The binder, a nanobody, covers a largely hydrophobic stretch of β-strands and the adjoining polar loops on phosphoribosylpyrophosphate synthetase from Bacteroidota. All structures and binding outcomes described here come from computation, and none has been measured.

Target sequence: MKSHEIKEIINQELEGEFDLTNVHGLNLNDCLIEPKKEIYLSSTDESITFELWTVLEESADRSGYKITFDGTDKSFGLGILTDQNKLMDIGTYGTFIETIKGM

Starting nanobody: QVQLQESGGGLVQAGGSLRLSCAVSGSGFDIRAMGWYRQAPGKQREFVASILSGGSTNYRDSVKGRFTISRDNAKNTVYLQMNSLKPEDTAVYYCNAVVQFRDSGSRLSLYWGQGTQVTVSS

A model of the two together, with the target as the first chain:
Amino acid sequence: MKSHEIKEIINQELEGEFDLTNVHGLNLNDCLIEPKKEIYLSSTDESITFELWTVLEESADRSGYKITFDGTDKSFGLGILTDQNKLMDIGTYGTFIETIKGM
Amino acid sequence: QVQLQESGGGLVQAGGSLRLSCAVSGSGFDIRAMGWYRQAPGKQREFVASILSGGSTNYRDSVKGRFTISRDNAKNTVYLQMNSLKPEDTAVYYCNAVVQFRDSGSRLSLYWGQGTQVTVSS
Repeated sequence: MKSHEIKEIINQELEGEFDLTNVHGLNLNDCLIEPKKEIYLSSTDESITFELWTVLEESADRSGYKITFDGTDKSFGLGILTDQNKLMDIGTYGTFIETIKGM
Repeated sequence: QVQLQESGGGLVQAGGSLRLSCAVSGSGFDIRAMGWYRQAPGKQREFVASILSGGSTNYRDSVKGRFTISRDNAKNTVYLQMNSLKPEDTAVYYCNAVVQFRDSGSRLSLYWGQGTQVTVSS
């Protein structure tokens, strides 16, 4: 799967949606990034890894939540980067909109 | 019926300390992560700290070394120890929790508390 295909999926979900400010005042439209493929560790068993796309960074310093995309089942989820520089998968939420509304 | 209740906010002089608590009530779920965010008037909410169920932590750079997140798994409670407070730390502090209900498969739910005010005077 390629980065532009992921952007198309997100754009189709956002069709007609112009305000991505979540319930806490964060404008998530400013947090979208070019989808980047990264290796995530399972938060319940660090010996298990997933190749996921990072599509949103809540914070410019990479702290806080990330939105992930799993190209195998085409679902979005959450991840974090720990102080030990470990990318951790928190699990899937479904669509991009469902994931944003859960942030 | 997951509810989060923050406590421990208040007024403190610069250089002082506060300890925030956030208790998660309810049953039938596992907590995957908990975190603290803050929002000053007229500003966007910002990430402060998070802790995974396994104990790994993450901090906003501006609070590293001054703030410590911890949790008591037996009480489903997360804490934020805030030391060396500055007027810039003045905000409403919100906790959140990422939970997985045991009967919902792999889907996650995110819950937020109502917030607790922290005011740091110069």

Numbering is sequential along each chain rather than by an antibody scheme. At the start, the binder's CDR2 lies along target residues I80 to D83, CDR3 covers target I90 to Y93, and the framework meets target H24, E58 and Y65. Each step makes replacements in the current lead, initially the starting nanobody, and is compared with it. Residues not marked as the target's belong to the binder.

## Step 1: L108Y

L108Y, in CDR3, gives a poorer predicted binder and is dropped. The leucine rests against target I90, G91 and Y93. With tyrosine, the complex cannot be modelled reliably, so the new contacts are unknown. A rigid ring may be too bulky for this shallow surface.

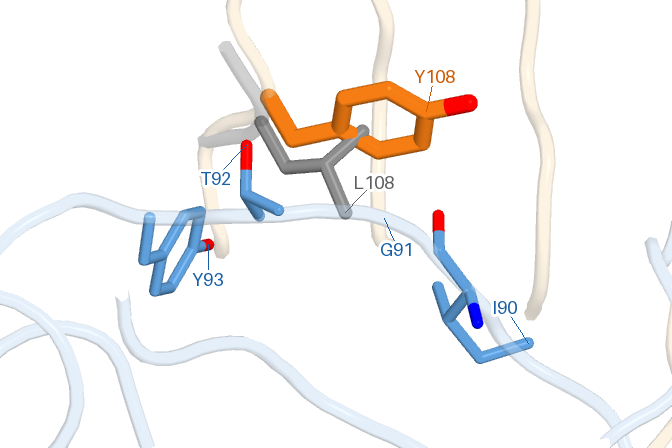
L108Y is overlaid on the earlier pose beside target I90 to Y93, with the old side chain gray, the new one orange and target residues blue. The close-ups each come from a single predicted structure, whose polar contacts are dashed; the text goes by what most predictions agree on, which may be fewer bonds.

## Step 2: N58S

Computed binding goes up sharply with N58S in CDR2, and this variant becomes the current lead. Asparagine lies against target L81 and T82 and hydrogen-bonds to the L81 backbone. Serine keeps that bond but packs against target I80, which framework F47 now also reaches. The shorter side chain probably lets the binder settle closer to the strand.

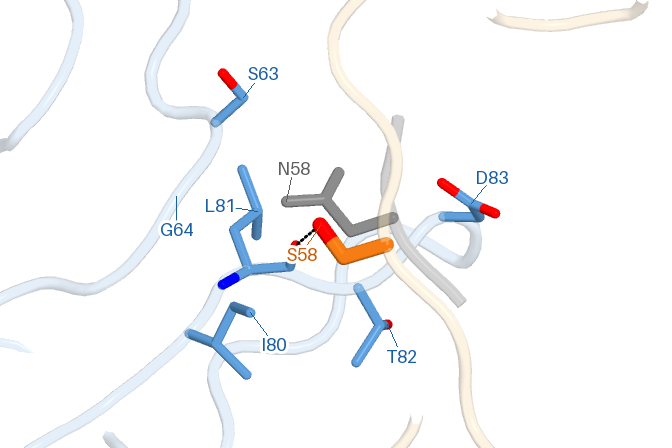
N58S is shown with target S63, G64 and I80 to D83.

## Step 3: S109I

The CDR3 replacement S109I makes a much better predicted binder and is carried forward. Both serine and isoleucine only graze target Y93, so direct contact does not explain the gain. Elsewhere, R45 forms a salt bridge with target E58 and L110 reaches target Y65, which suggests an indirect effect on how the loop sits.

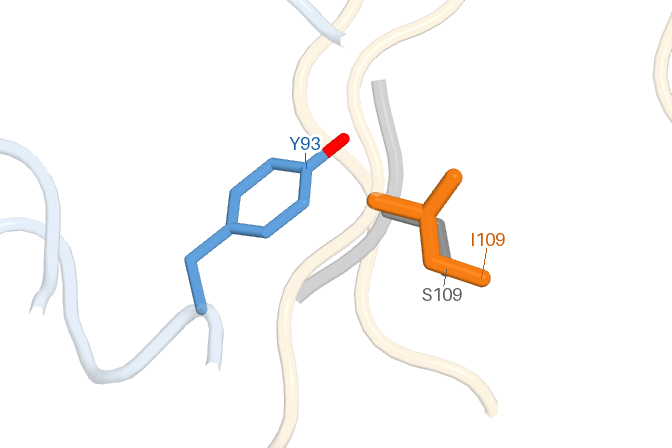
S109I is shown with target Y93.

## Step 4: S50N/I109L

Pairing S50N in CDR2 with I109L in CDR3 leaves computed binding about level, and neither is kept. Asparagine preserves the serine's hydrogen bond to target Y65 and adds contact with target I80, while leucine packs more fully against target Y93. However, F47 and S58 both leave I80, so gains and losses may cancel.

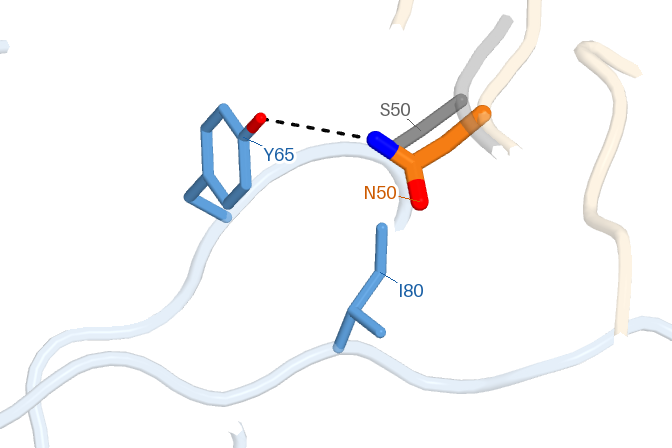
S50N is shown with target Y65 and I80.

## Step 5: L52A

With L52A in CDR2, computed binding goes down steeply, and the leucine stays. It covers a hydrophobic patch formed by target I80, M88 and I90, whereas alanine scarcely reaches I80. F47 and S58 also lose their contact with I80. Leaving this patch uncovered is the likely cost.

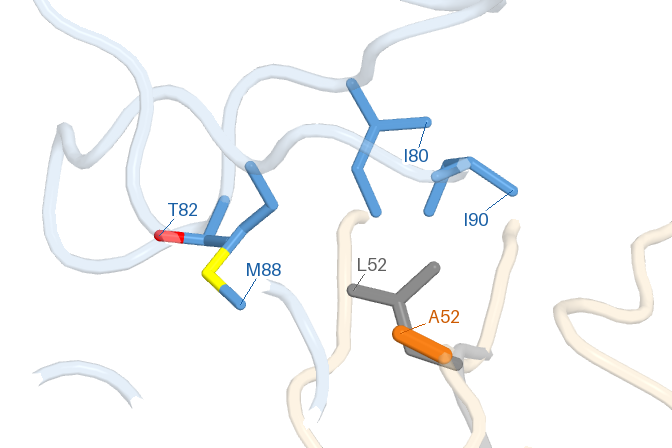
L52A is shown with target I80, T82, M88 and I90.

## Step 6: S58P

S58P in CDR2 yields a far poorer predicted binder and is discarded. Proline still touches target I80 but lacks the serine's hydrogen bond to the target L81 backbone. Neighboring T57 also loses its bonds to target D83, including the backbone pairing. Proline's constrained ring probably distorts this segment of CDR2.

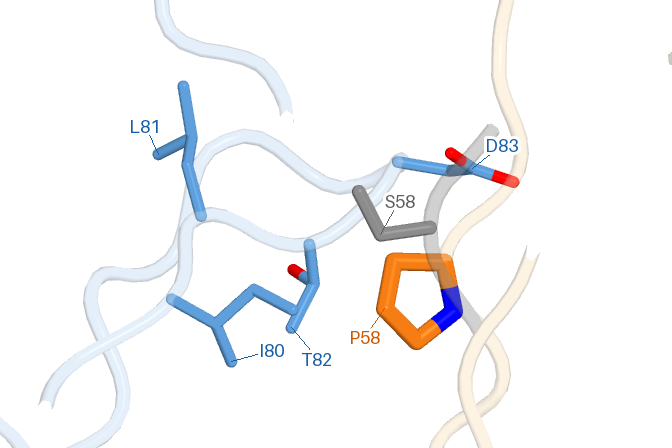
S58P is shown with target I80 to D83.

## Step 7: A33L/L108V

Together, A33L in CDR1 and L108V in CDR3 give a better predicted binder, which becomes the current lead. Alanine hardly reaches target Y65, while leucine packs against both Y65 and target I90. Valine at 108 gives up the leucine's packing with target L78, I90 and T92, but retains G91, Y93 and the backbone hydrogen bond with T92. Coverage of I90 thus shifts toward CDR1, although neither replacement can be credited alone.

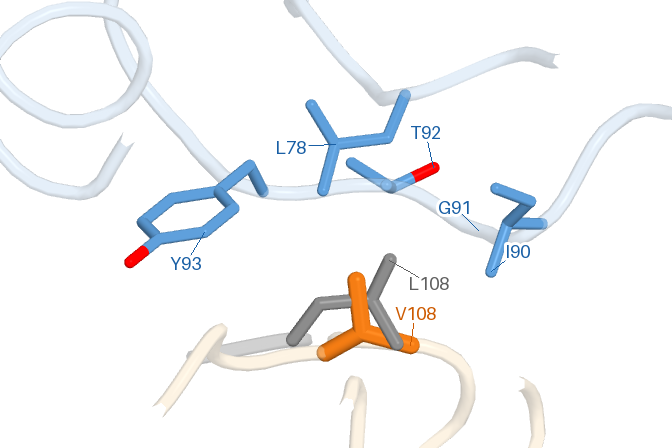
L108V is shown with target L78 and I90 to Y93.

## Step 8: S58F

Computed binding goes down when S58F is introduced in CDR2, so serine remains. Phenylalanine contacts target I80 and T82 and has no hydrogen bond to the target L81 backbone. Since the smaller serine also outperforms asparagine, which does make that bond, crowding is a plausible cause.

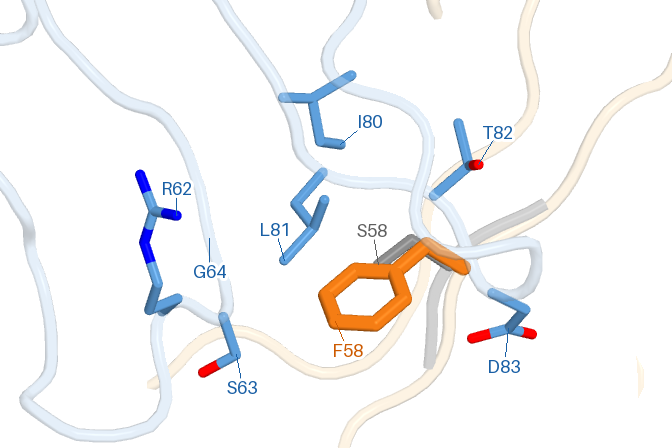
S58F is shown with target R62 to G64 and I80 to D83.

## Step 9: L52I

L52I in CDR2 makes little difference to computed binding and is not adopted. Isoleucine holds the leucine's contacts with target I80 and M88 and extends to I90. An aliphatic side chain of this size appears sufficient, whichever way it branches.

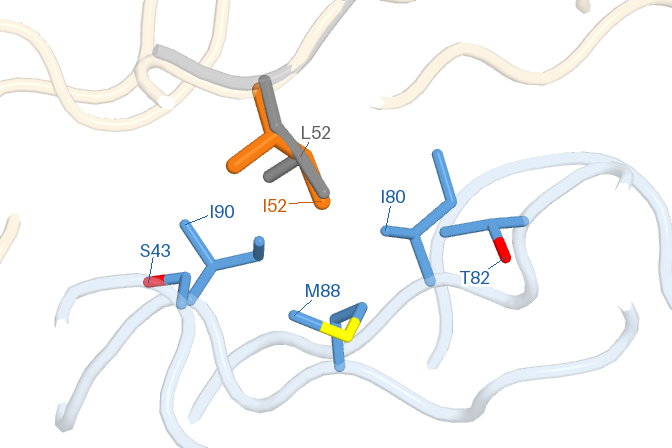
L52I is shown with target S43, I80, T82, M88 and I90.

## Step 10: G35D

The G35D variant, altered in CDR1, is a poorer predicted binder and is set aside. Glycine makes almost no contact with target Y65, whereas aspartate packs against it and forms a hydrogen bond. Meanwhile, Y37 loses its bond to the Y65 backbone, and F47 and S58 leave target I80. Partly burying a charge and displacing these contacts may cost more than the new bond returns.

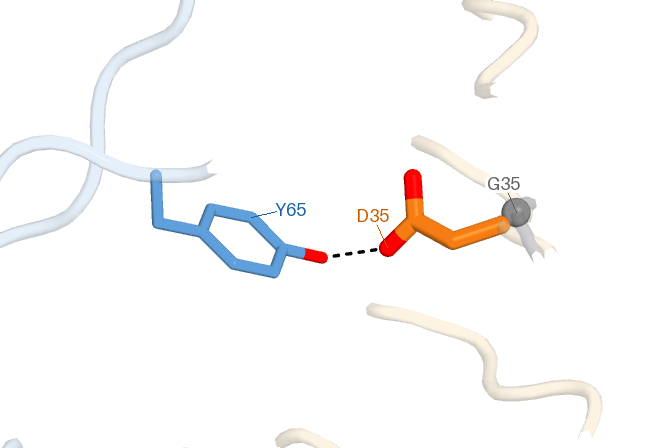
G35D is shown with target Y65.

## Step 11: S53D

Computed binding is essentially unchanged by S53D in CDR2, and the current lead stands. Serine and aspartate each merely brush target S43, although R32 loses a hydrogen bond to the target I90 backbone. This peripheral position seems to tolerate a charge without benefiting from it.

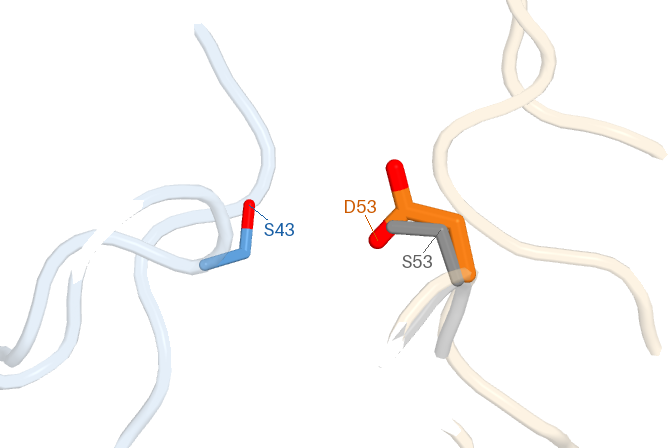
S53D is shown with target S43.

## Step 12: L52W/V108I

Combining L52W in CDR2 with V108I in CDR3 sends computed binding down sharply, and both are rejected. Tryptophan adds target S43 and I90 to the leucine's contacts, and isoleucine adds target L78 and I90 to the valine's. At the same time, S58 leaves target I80 and V98 leaves target L78. The larger side chains may overfill the space around I90, but their effects cannot be separated.

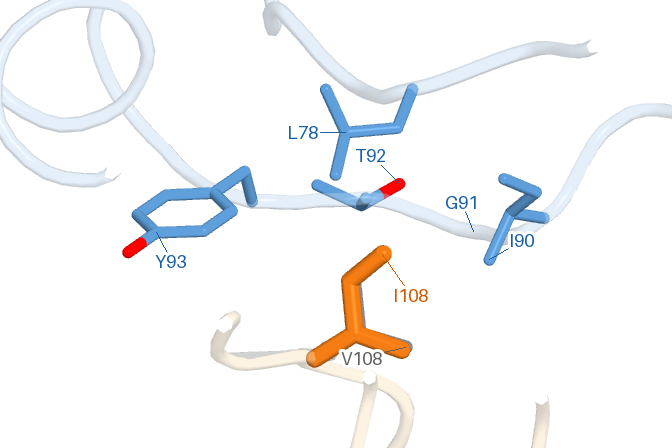
V108I is shown with target L78 and I90 to Y93.

## Step 13: N96R/I109V

N96R/I109V, both in CDR3, produces a much poorer predicted binder and is not retained. Arginine trades the asparagine's hydrogen bond to target Y65 for a salt bridge with target E58, while still lying against Y65. Y37 loses its hold on Y65, and F47 leaves target I80. Valine, like isoleucine, only skims target Y93. The long arginine may disrupt packing around Y65, though valine could also contribute, since position 109 matters despite little direct contact.

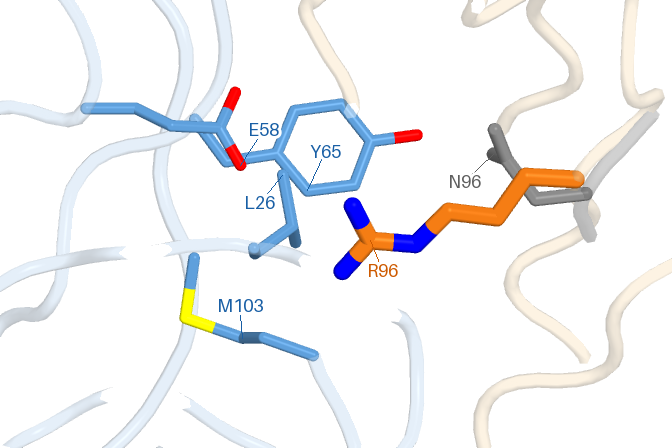
N96R is shown with target L26, E58, Y65 and M103.

## Step 14: S58A

S58A in CDR2 is about as good a predicted binder as the current lead, which is kept. Alanine maintains contact with target I80 without the hydrogen bond to the target L81 backbone. That bond therefore seems dispensable, and small size better explains the advantage of serine over asparagine and phenylalanine.

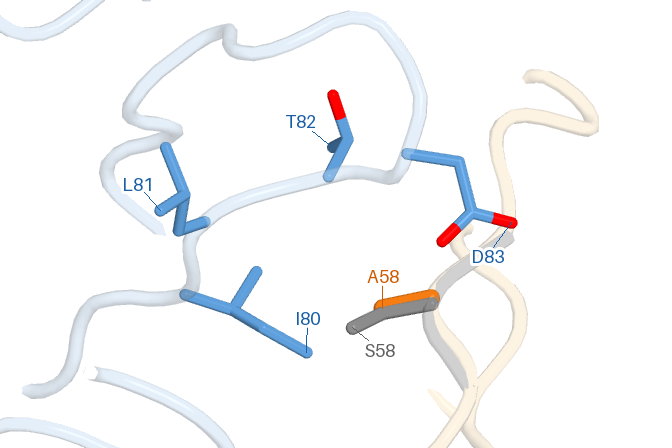
S58A is shown with target I80 to D83.

## Step 15: Y59L

With Y59L in CDR2, computed binding holds steady, and the tyrosine is retained. Both residues hydrogen-bond to target D83 through their own backbone, which probably explains why exchanging the side chain matters so little.

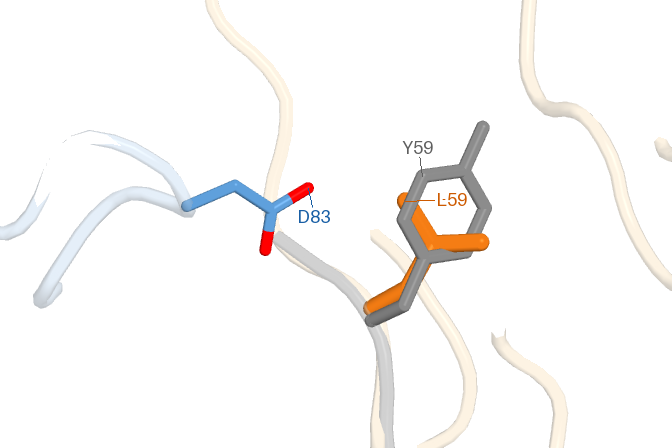
Y59L is shown with target D83.

## Step 16: S58T

Computed binding barely moves with S58T in CDR2, so the replacement is not taken up. Threonine touches target T82 as well as I80, but does not reproduce the serine's bond to the target L81 backbone. As with alanine, a compact side chain appears to be enough.

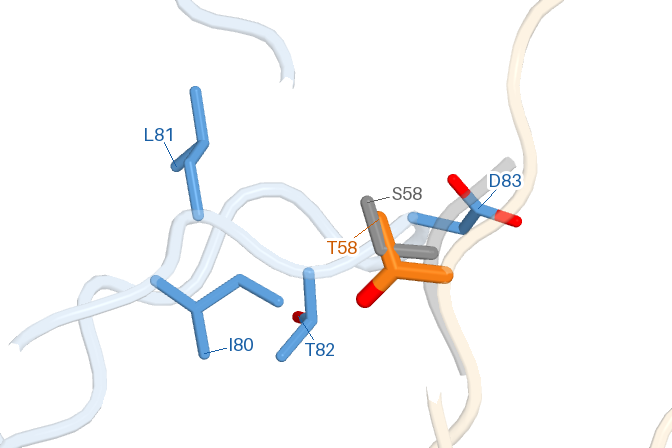
S58T is shown with target I80 to D83.

## Step 17: T57D/S106N

T57D in CDR2 and S106N in CDR3 together give a comparable predicted binder, and the current lead is unchanged. Aspartate keeps the backbone pairing with target D83 and gains a hydrogen bond to target Q84, but brings its negative charge close to D83. Asparagine forms a backbone hydrogen bond with target T92, which serine hardly contacts. Repulsion may offset the added bonds.

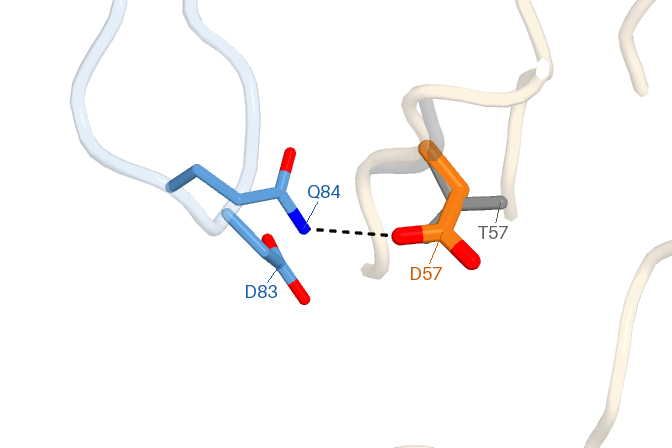
T57D is shown with target D83 and Q84.

## Step 18: M34Y

M34Y in CDR1 has no clear effect on computed binding and is left out. Neither methionine nor tyrosine makes appreciable contact with target Y65. This side chain usually points into the nanobody core, which would fit the neutral result.

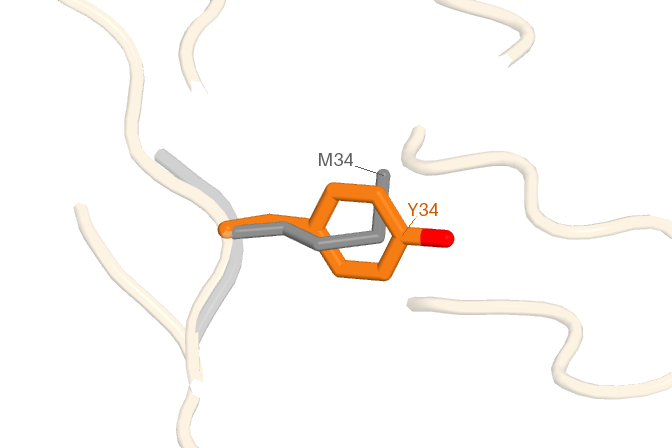
M34Y is shown, with no target residue near enough to be drawn.

## Final design and target preferences

The best design is the current lead from step 7, carrying A33L/N58S/L108V/S109I. It is a far better predicted binder than the starting nanobody, and its interface is modelled with confidence.

Final nanobody: QVQLQESGGGLVQAGGSLRLSCAVSGSGFDIRLMGWYRQAPGKQREFVASILSGGSTSYRDSVKGRFTISRDNAKNTVYLQMNSLKPEDTAVYYCNAVVQFRDSGSRVILYWGQGTQVTVSS

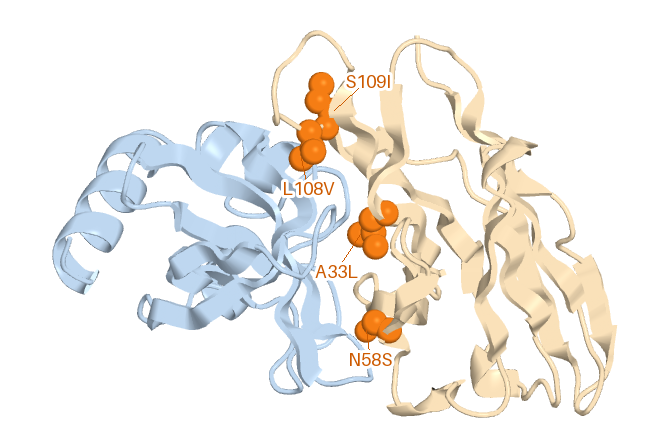
The whole final complex is shown with the target pale blue, the binder pale orange and side chains that differ from the start as orange spheres.

The predictions favor medium-sized aliphatic side chains over the target's hydrophobic strands. Position 52 suits leucine or isoleucine against target I80 and M88. L33 and V98 cover target I90, and V108 lies on target G91 and Y93, with L33 and V108 supported only as a pair. Position 58 should be small, as serine, alanine or threonine. Isoleucine is favored over serine at 109, apparently for indirect reasons.

Around this center, the modelled interface uses backbone hydrogen bonds from T57 and Y59 to target D83, and from V108 and L110 to target T92 and Y93. Y37 and N96 hold target Y65, F47 reaches target I80, and W112 meets target H24 and M103. R45 and K64 form salt bridges with target E58 and D83, respectively.

The predictions disfavor alanine at 52, proline or phenylalanine at 58, tyrosine at 108 and aspartate at 35. Tryptophan at 52 and arginine at 96 are also suspect, although each appears only alongside another replacement. Overall, they favor side chains sized to preserve the packing around target Y65, I80 and I90 over those that simply add contacts.